Designing a minibinder against a Bacillota acyltransferase

The target is an acyltransferase from Bacillota, possibly a single domain of it: MKIKDSVKVTLGRIRVRIFGVSAGSGVYIGKHCSLKGKQRITLDDSVIIRPYVQIWSGGGAVRIGEGSEVGERCRISIANSLKIGKKVLLSPNVYITDCDHEYRNVVVPVIDQGIVQKGQKVSIGDGSYIGINAVIVGNVEIGKHCVIGANSVVTKDVPDYSVAVGSPAKVIKKIN

We start from this minibinder: GKYNVKLTPDNEKLLEIFAEYYKLNPKDVKTGELTFVKDLTPEEKEEIEEEYEEILELMAERNQ

In silico complex, binder last:
Amino acid sequence: MKIKDSVKVTLGRIRVRIFGVSAGSGVYIGKHCSLKGKQRITLDDSVIIRPYVQIWSGGGAVRIGEGSEVGERCRISIANSLKIGKKVLLSPNVYITDCDHEYRNVVVPVIDQGIVQKGQKVSIGDGSYIGINAVIVGNVEIGKHCVIGANSVVTKDVPDYSVAVGSPAKVIKKIN
Amino acid sequence: GKYNVKLTPDNEKLLEIFAEYYKLNPKDVKTGELTFVKDLTPEEKEEIEEEYEEILELMAERNQ
């Protein structure tokens, strides 16, 4: 047994206890993560949170389903709702938010207009893969077994079994 | 660097678990010092020290 491997697994479980989030068995949280809104964050069995991940719930529930992995440096900022299904893989540096900044008042600087909160939510269906550096923003349902290409910006729903790429992301084929 | 961490019963238990896995003196872990009882490479010692300091930092933030 390698001392490094055993120690890292143990420390990840200690981090779960320190953060105080609702977590199933076998959950691992890597070093240098930031979890805010612990009462609203649920990590199901065997979820892996890689190092340097931010999960910030300002009011909405964040649920990450069994066996899913959140890649290094992912950022999740949720005001209303995020549901990630089972066995979902988020590649490194994915950004997920259900919020937008208000901008339509042309006589007020955007920074002074606040946030658009329309009950928007994000969901990602079972078995989907989100490519490195992807951005998921707004009111978006990504179906099951989807592939979102690297560097894509997803602002609209993606049907089950679809490959979507680009900025803004478009479905380019069905897998089934 | 070392952090001043209030030794609540929960924090103390977590540090004891930490010490058990690393085969450290539990008393030293609570005082912020690490005494390694196994021959470890410099890299292994550095990793353990980094993890220890990160855990102490999290404990300090949690007590705010």
């Amino acid at each position: 047994m390698k001392i490094k491997d055993s120690v890292k697994v143990t420390l990840g479980r200690i981090r779960v206890r320190i953060f105080g989030v609702s977590a199933g068995s076998g959950v691992y949280i890597g070093k240098h993560c930031s979890l805010k809104g612990k009462q609203r964050i649920t990590l199901d069995d065997s979820v892996i949170i890689r190092p340097y991940v931010q999960i910030w719930s300002g009011g909405g529930a964040v649920r990450i389903g069994e066996g899913s992995e959140v890649g290094e440096r992912c950022r999740i900022s949720i005001a209303n709702s995020l549901k990630i299904g089972k066995k979902v893989l988020l590649s490194p540096n994915v950004y997920i938010t259900d919020c937008d900044h208000e901008y339509r008042n042309v006589v007020v600087p955007v920074i002074d207009q606040g946030i658009v909160q329309k009950g928007q939510k994000v969901s990602i269906g079972d078995g989907s893969y989100i490519g490195i550096n992807a951005v998921i923003v707004g009111n978006v349902e990504i179906g099951k077994h989807c592939v979102i290409g690297a560097n894509s910006v997803v602002t609209k729903d993606v049907p089950d079994y679809s490959v979507a790429v680009g900025s803004p992301a478009k479905v380019i084929k069905k897998i089934n | 660097g070392k952090y001043n961490v209030k030794l609540t019963p929960d924090n103390e238990k977590l540090l004891e678990i930490f010490a058990e896995y690393y085969k450290l003196n539990p008393k030293d872990v609570k005082t912020g010092e690490l005494t390694f009882v196994k021959d470890l490479t410099p890299e292994e010692k550095e990793e353990i020290e980094e993890e220890y300091e990160e855990i102490l930092e999290l404990m300090a933030e949690r007590n705010q």

All the structures and binding outcomes here are computational predictions, and none has been measured.

Our first trial makes three replacements in the binder: D10->E in helix 1, and E50->D and E54->R in helix 3. The starting design has no reliable placement on the target, so we cannot say what the old residues touch. Predicted affinity decreases. The variant has no reliable placement either, leaving no contacts to explain the drop, and the start remains the running best.

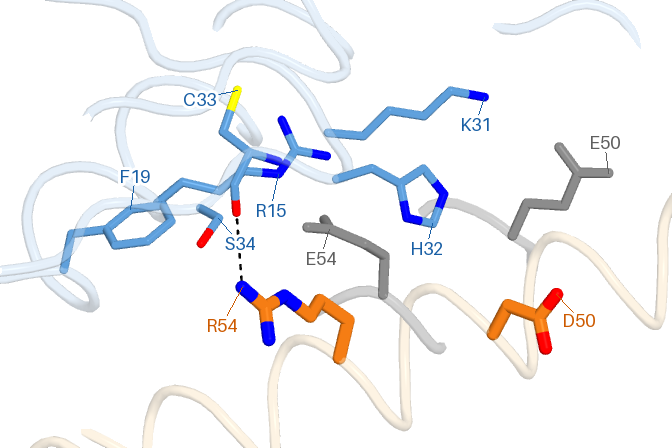
E54->R and E50->D with target R15, F19, K31 and H32; old side chains are gray, new ones orange and target residues blue. Here and below, any dashes link polar atoms that lie close in one sampled model; the description keeps to bonds found in a majority of the models.

Trial 2 stays within helix 3, with E44->D, E50->D and E54->M. Two acids of the starting design get shorter and a third becomes hydrophobic. This variant ranks lower. Its position on the target is still uncertain, so we set it aside without a structural explanation.

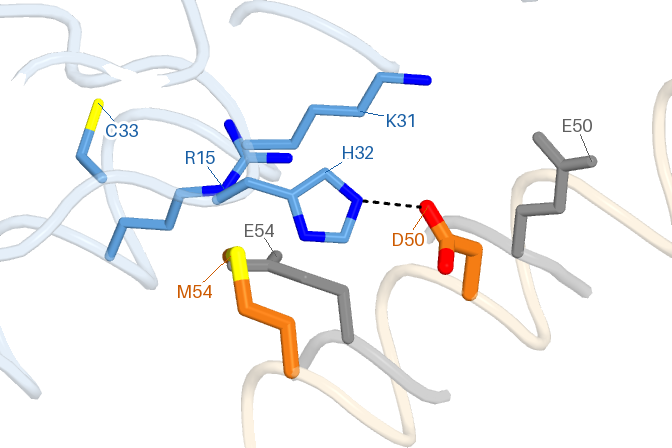
E54->M and E50->D with target R15, K31, H32 and C33.

Next we trim a helix 1 leucine, L14->A, and reverse two charges in helix 3, E43->R and E44->R. None has a known partner yet. The result is predicted to bind worse. Added positive charge could be unwelcome on a target rich in lysine and arginine, but without a credible complex that is only a guess.

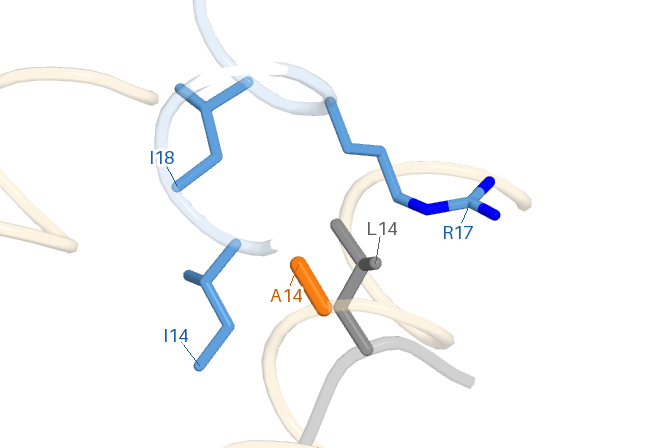
L14->A with target I14, R17 and I18.

Trial 4 puts tryptophan toward both ends of helix 3, through E44->W and R62->W. Together they are expected to hurt. Large aromatic rings can bury plenty of surface, yet these bring the binder no dependable docking site.

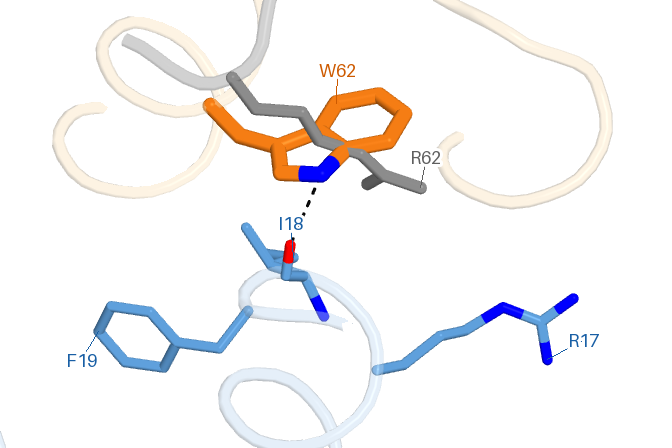
R62->W with target R17, I18 and F19.

In trial 5 we have E47->R, E51->R and R62->Q, all in helix 3 and again without known contacts. Predicted binding is weaker. The net charge has moved in the positive direction once more, though the placement is too uncertain to test that explanation.

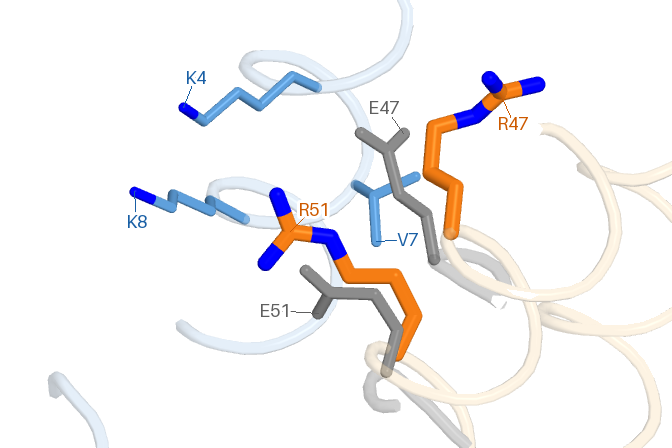
E51->R and E47->R with target K4, V7 and K8, the old binder laid onto the new pose.

Trial 6 enlarges an aromatic residue in helix 1, Y22->W, and neutralizes an acid in helix 3, E47->Q. Predicted affinity is about unchanged. The binder still finds no clear site, and we keep the starting design.

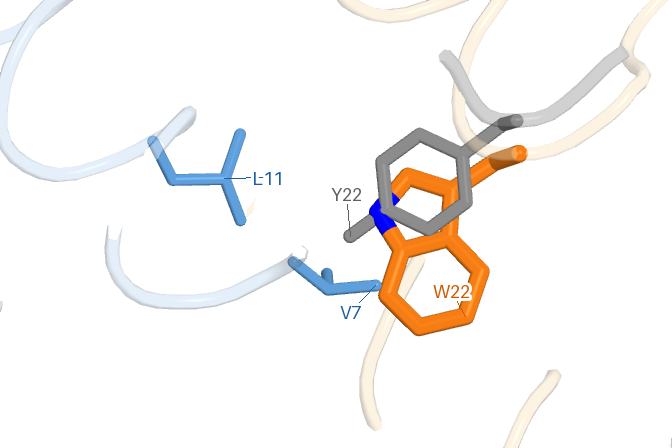
Y22->W with target V7 and L11.

Trial 7 combines L14->M in helix 1 with E43->Q and E54->Y in helix 3, swapping one hydrophobic side chain for another and removing two negative charges. It ranks below the start. With neither design convincingly docked, the cause stays open.

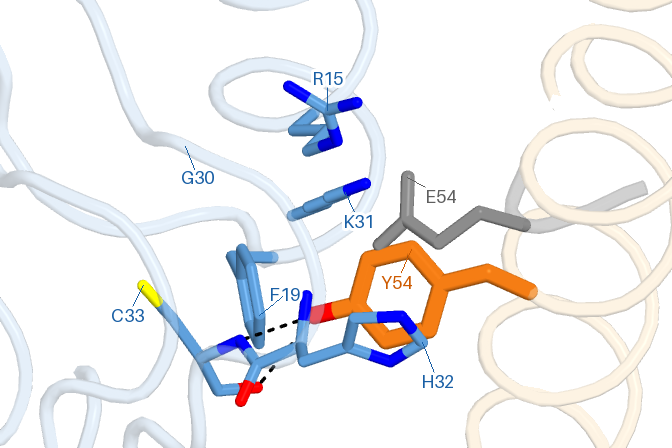
E54->Y with target R15, F19, K31 and H32.

Now take the neighboring tyrosines of helix 1, whose partners are likewise unknown, and make Y21->Q and Y22->F. Predicted affinity increases greatly, and we have a well-defined complex. Binder Q21 rests against target T10, while binder F22 meets target I3, V7 and L11. That hydrophobic patch plausibly prefers a ring without a hydroxyl to bury, and the slimmer glutamine may let the helices approach. We cannot divide the credit. Both replacements carry forward in the new running best.

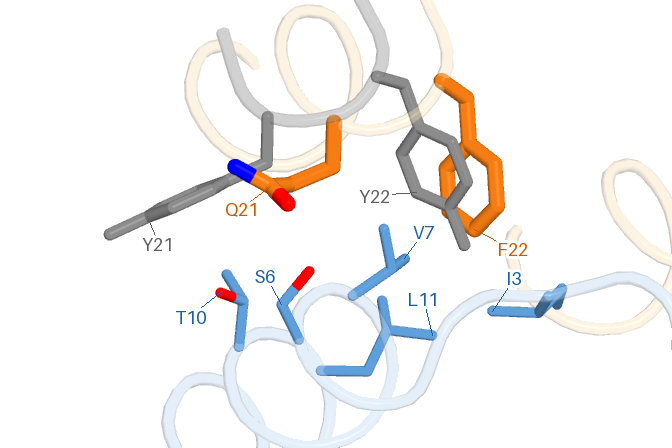
Y22->F and Y21->Q with target I3, S6, V7, T10 and L11.

From there, trial 9 makes Q21->D and L58->A. The glutamine touches target T10, and the leucine, in helix 3, lies against target R15, I18 and F19. The variant is predicted to bind far worse, and the defined arrangement disappears. Alanine probably leaves a hydrophobic gap, while aspartate may bring a charge too close to a largely nonpolar surface. Either could be responsible.

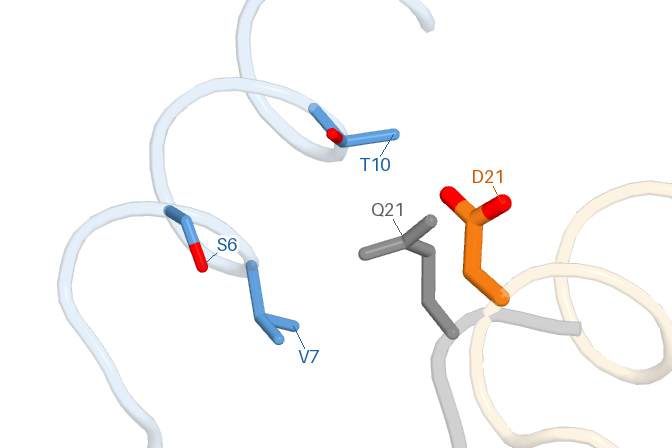
Q21->D with target S6, V7 and T10, the variant laid onto the earlier design's pose.

Trial 10 makes E47->S, E54->V and L58->I. Binder E47 touches target I3, and L58 sits on the patch we just saw. Binder E54 forms a salt bridge with target R15, leans on target K31 and hydrogen-bonds to the backbone of target H32. Predicted binding is much weaker, with no trustworthy docking. Valine can make neither polar interaction, and both valine and isoleucine branch close to the backbone, which may suit this helix and its packing poorly.

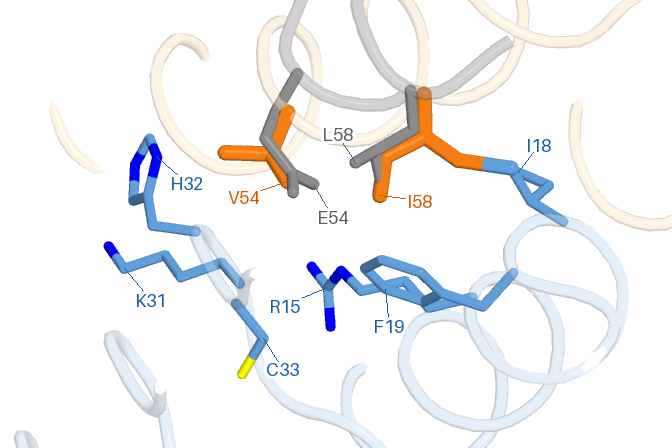
E54->V and L58->I with target R15, I18, F19, K31 and H32.

Back in helix 1, we try L14->M and F22->D. The leucine contacts target I14, R17 and I18, and the phenylalanine covers target I3, V7 and L11. This pair is expected to hurt badly, and the binder loses its clear placement. A short acid facing a hydrophobic patch is the likelier culprit, although methionine is not tested alone.

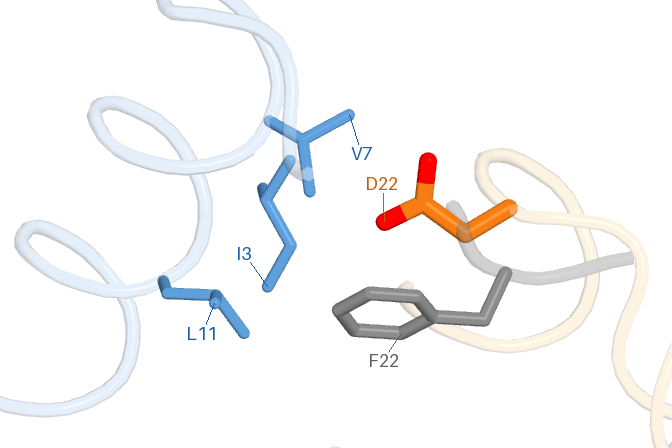
F22->D with target I3, V7 and L11, the variant laid onto the earlier design's pose.

Trial 12 brings E43->A, E54->Y and R62->Q. Binder E43 has no consistent partner, and E54 bridges to target R15. Binder R62 touches target I18 and hydrogen-bonds to the backbone of target R17 and I18, despite sitting near the positive charge of R17. The design ranks far lower. Tyrosine keeps the hydrogen bond to target H32 but loses the salt bridge, and glutamine touches target I18 and F19 without the backbone bonds. Binder D10 also loses its salt bridge to target R17. Packing alone seems a poor substitute for these polar links.

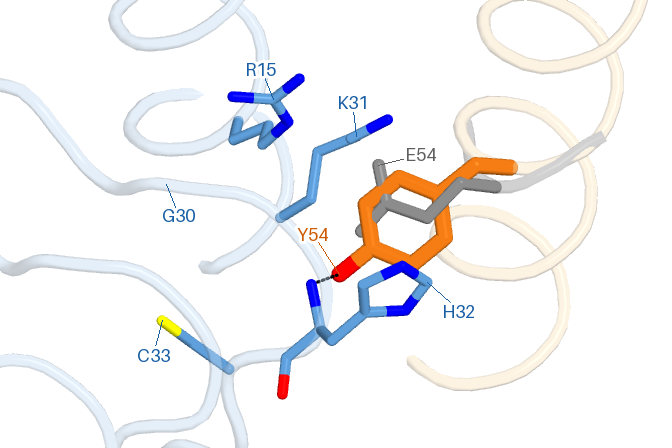
E54->Y with target R15, K31 and H32.

Trial 13 makes D10->I, L14->A and E54->L. The two acids pair with target R17 and R15 respectively, and the leucine spans target I14, R17 and I18. Predicted affinity decreases, though the complex stays defined. Binder I10 still touches target R17, A14 reaches only target I18, and L54 lies against target K31 and H32. Binder F18 gains contact with target I14 and R62 finds a different backbone partner, target L35, but these gains apparently do not repay the lost salt bridges and packing.

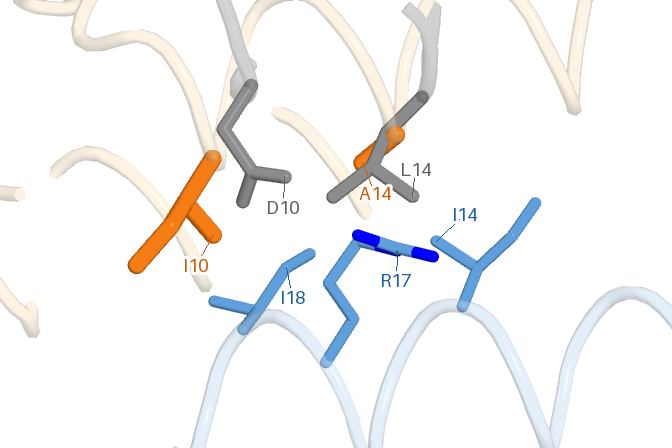
L14->A and D10->I with target I14, R17 and I18.

Next come E54->Q and I55->Y, side by side in helix 3. The glutamate pairs with target R15, and the isoleucine touches target I18. The variant is predicted to bind much worse and cannot be placed reliably. Glutamine preserves the shape of glutamate but lacks its charge, and tyrosine may be too bulky for the isoleucine's space.

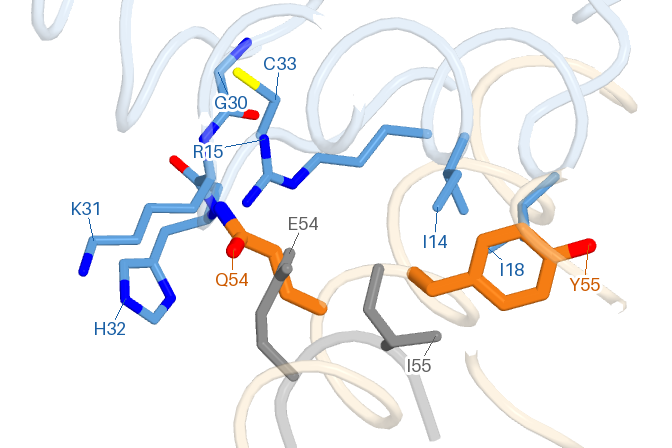
E54->Q and I55->Y with target I14, R15, I18, K31 and H32, the variant laid onto the earlier design's pose.

Trial 15 combines L14->F, E44->R and R62->A. Binder L14 lies on target I14, R17 and I18, E44 makes no lasting contact, and R62 bonds to the target backbone. Predicted affinity falls sharply, and the binder shifts. F14 keeps the leucine's partners, and R44 gains a salt bridge with target D5 and a contact with target V7, but A62 only grazes target I18. Binder D10 loses its bridge to target R17, and F22 leaves target I3. The new contacts seem to come at the expense of the overall fit.

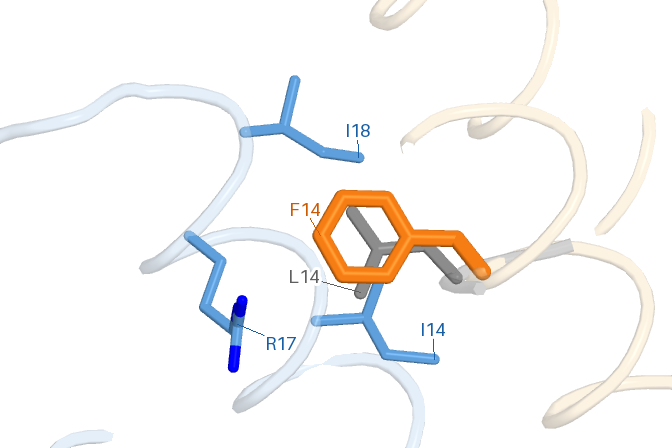
L14->F with target I14, R17 and I18.

In trial 16, E54->Q is paired with L58->Y, changing the partner of target R15 and the leucine that also covers target I18 and F19. Predicted binding is far weaker, and no convincing complex remains. Besides the missing charge, the likely problem is shape: smaller, differently branched and larger residues at position 58 have all accompanied heavy losses, though always with other replacements.

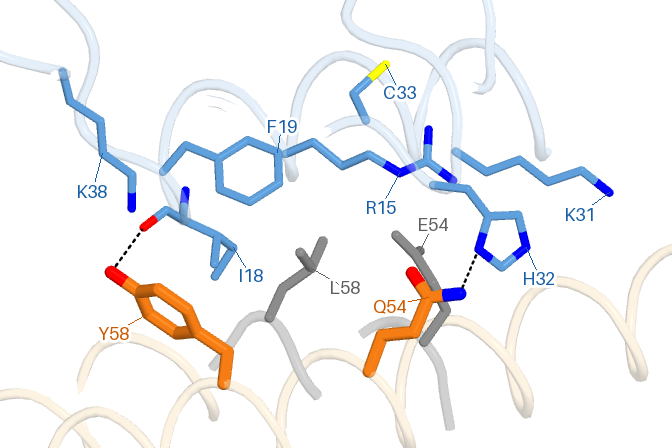
E54->Q and L58->Y with target R15, I18, F19, K31 and H32.

Trial 17 uses L14->V, at the contact with target I14, R17 and I18, and E54->I, at the salt bridge to target R15. It ranks far below the running best, with its placement uncertain. Valine has less reach than leucine, isoleucine offers the arginine no countercharge, and both may make their helices less stable.

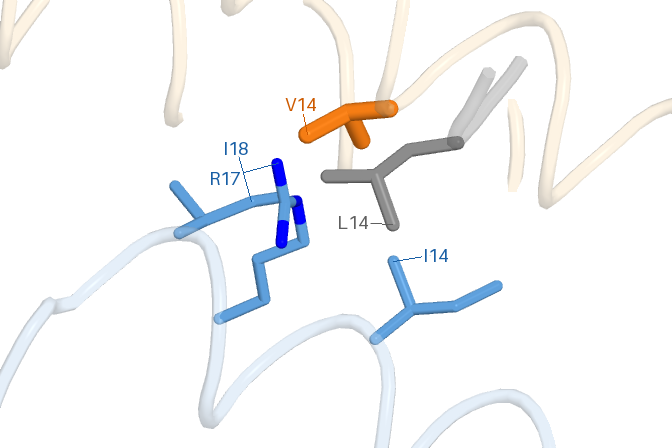
L14->V with target I14, R17 and I18.

Trial 18 makes Q21->A, L40->Y and E54->D. Binder Q21 touches target T10, L40 sits in a loop with no regular partner, and E54 links target R15, K31 and H32. This design is predicted to bind far better. A21 still touches target T10, and Y40 stays clear of the target. D54 keeps the glutamate's interactions with a shorter side chain. Around them, binder F18 and I55 gain contact with target I14, and binder E50 takes over from E51 in pairing with target K31. Binder I55 and the hydrogen bond from R62 both let go of target I18. Shorter side chains at 21 and 54 may allow a closer fit, but no replacement is isolated. All three carry forward.

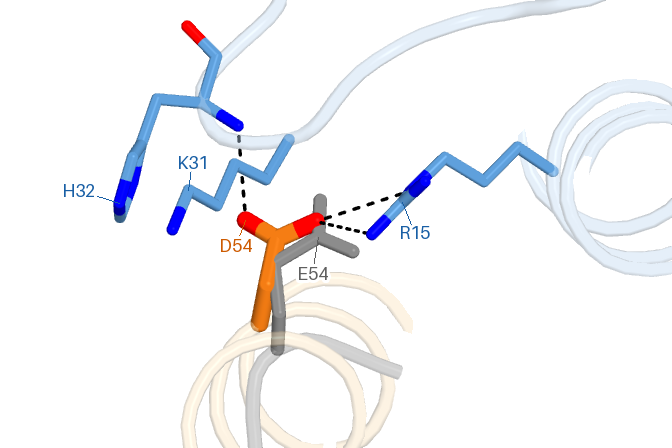
E54->D with target R15, K31 and H32.

That is our best design overall, ranking far above the start, with a confidently predicted interface and the replacements Y21->A, Y22->F, L40->Y and E54->D: GKYNVKLTPDNEKLLEIFAEAFKLNPKDVKTGELTFVKDYTPEEKEEIEEEYEDILELMAERNQ

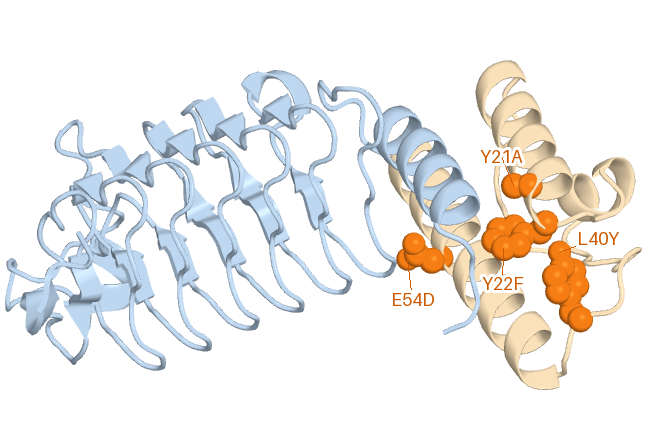
The final complex, with the target pale blue, the binder pale orange and side chains that differ from the start as orange spheres.

So what does this target want? The predictions favor hydrophobic cover for the stretch from target I3 to F19. Binder helix 1 supplies phenylalanine at 22 for target I3, V7 and L11, a small neutral residue at 21 against target T10, and L14, I17 and F18 around target I14. Helix 3 adds I55 on target I14, leucine at 58 on target R15, I18 and F19, and M59 on target I18.

Around that core, the predictions favor acids facing the target's positive charges: binder D10 for target R17, E50 for target K31, and E51 and D54 for target R15. Position 54 has the most evidence, since every variant without an acid there ranks lower. Arginine at binder position 62 also looks worth keeping for its hydrogen bond to the target backbone.

They disfavor acids at binder positions 21 and 22, exchanging the leucines at 14 and 58, tyrosine at 55, and trading salt bridges for hydrophobic bulk. Because every trial changes several residues at once, these preferences remain inferences from predicted structures.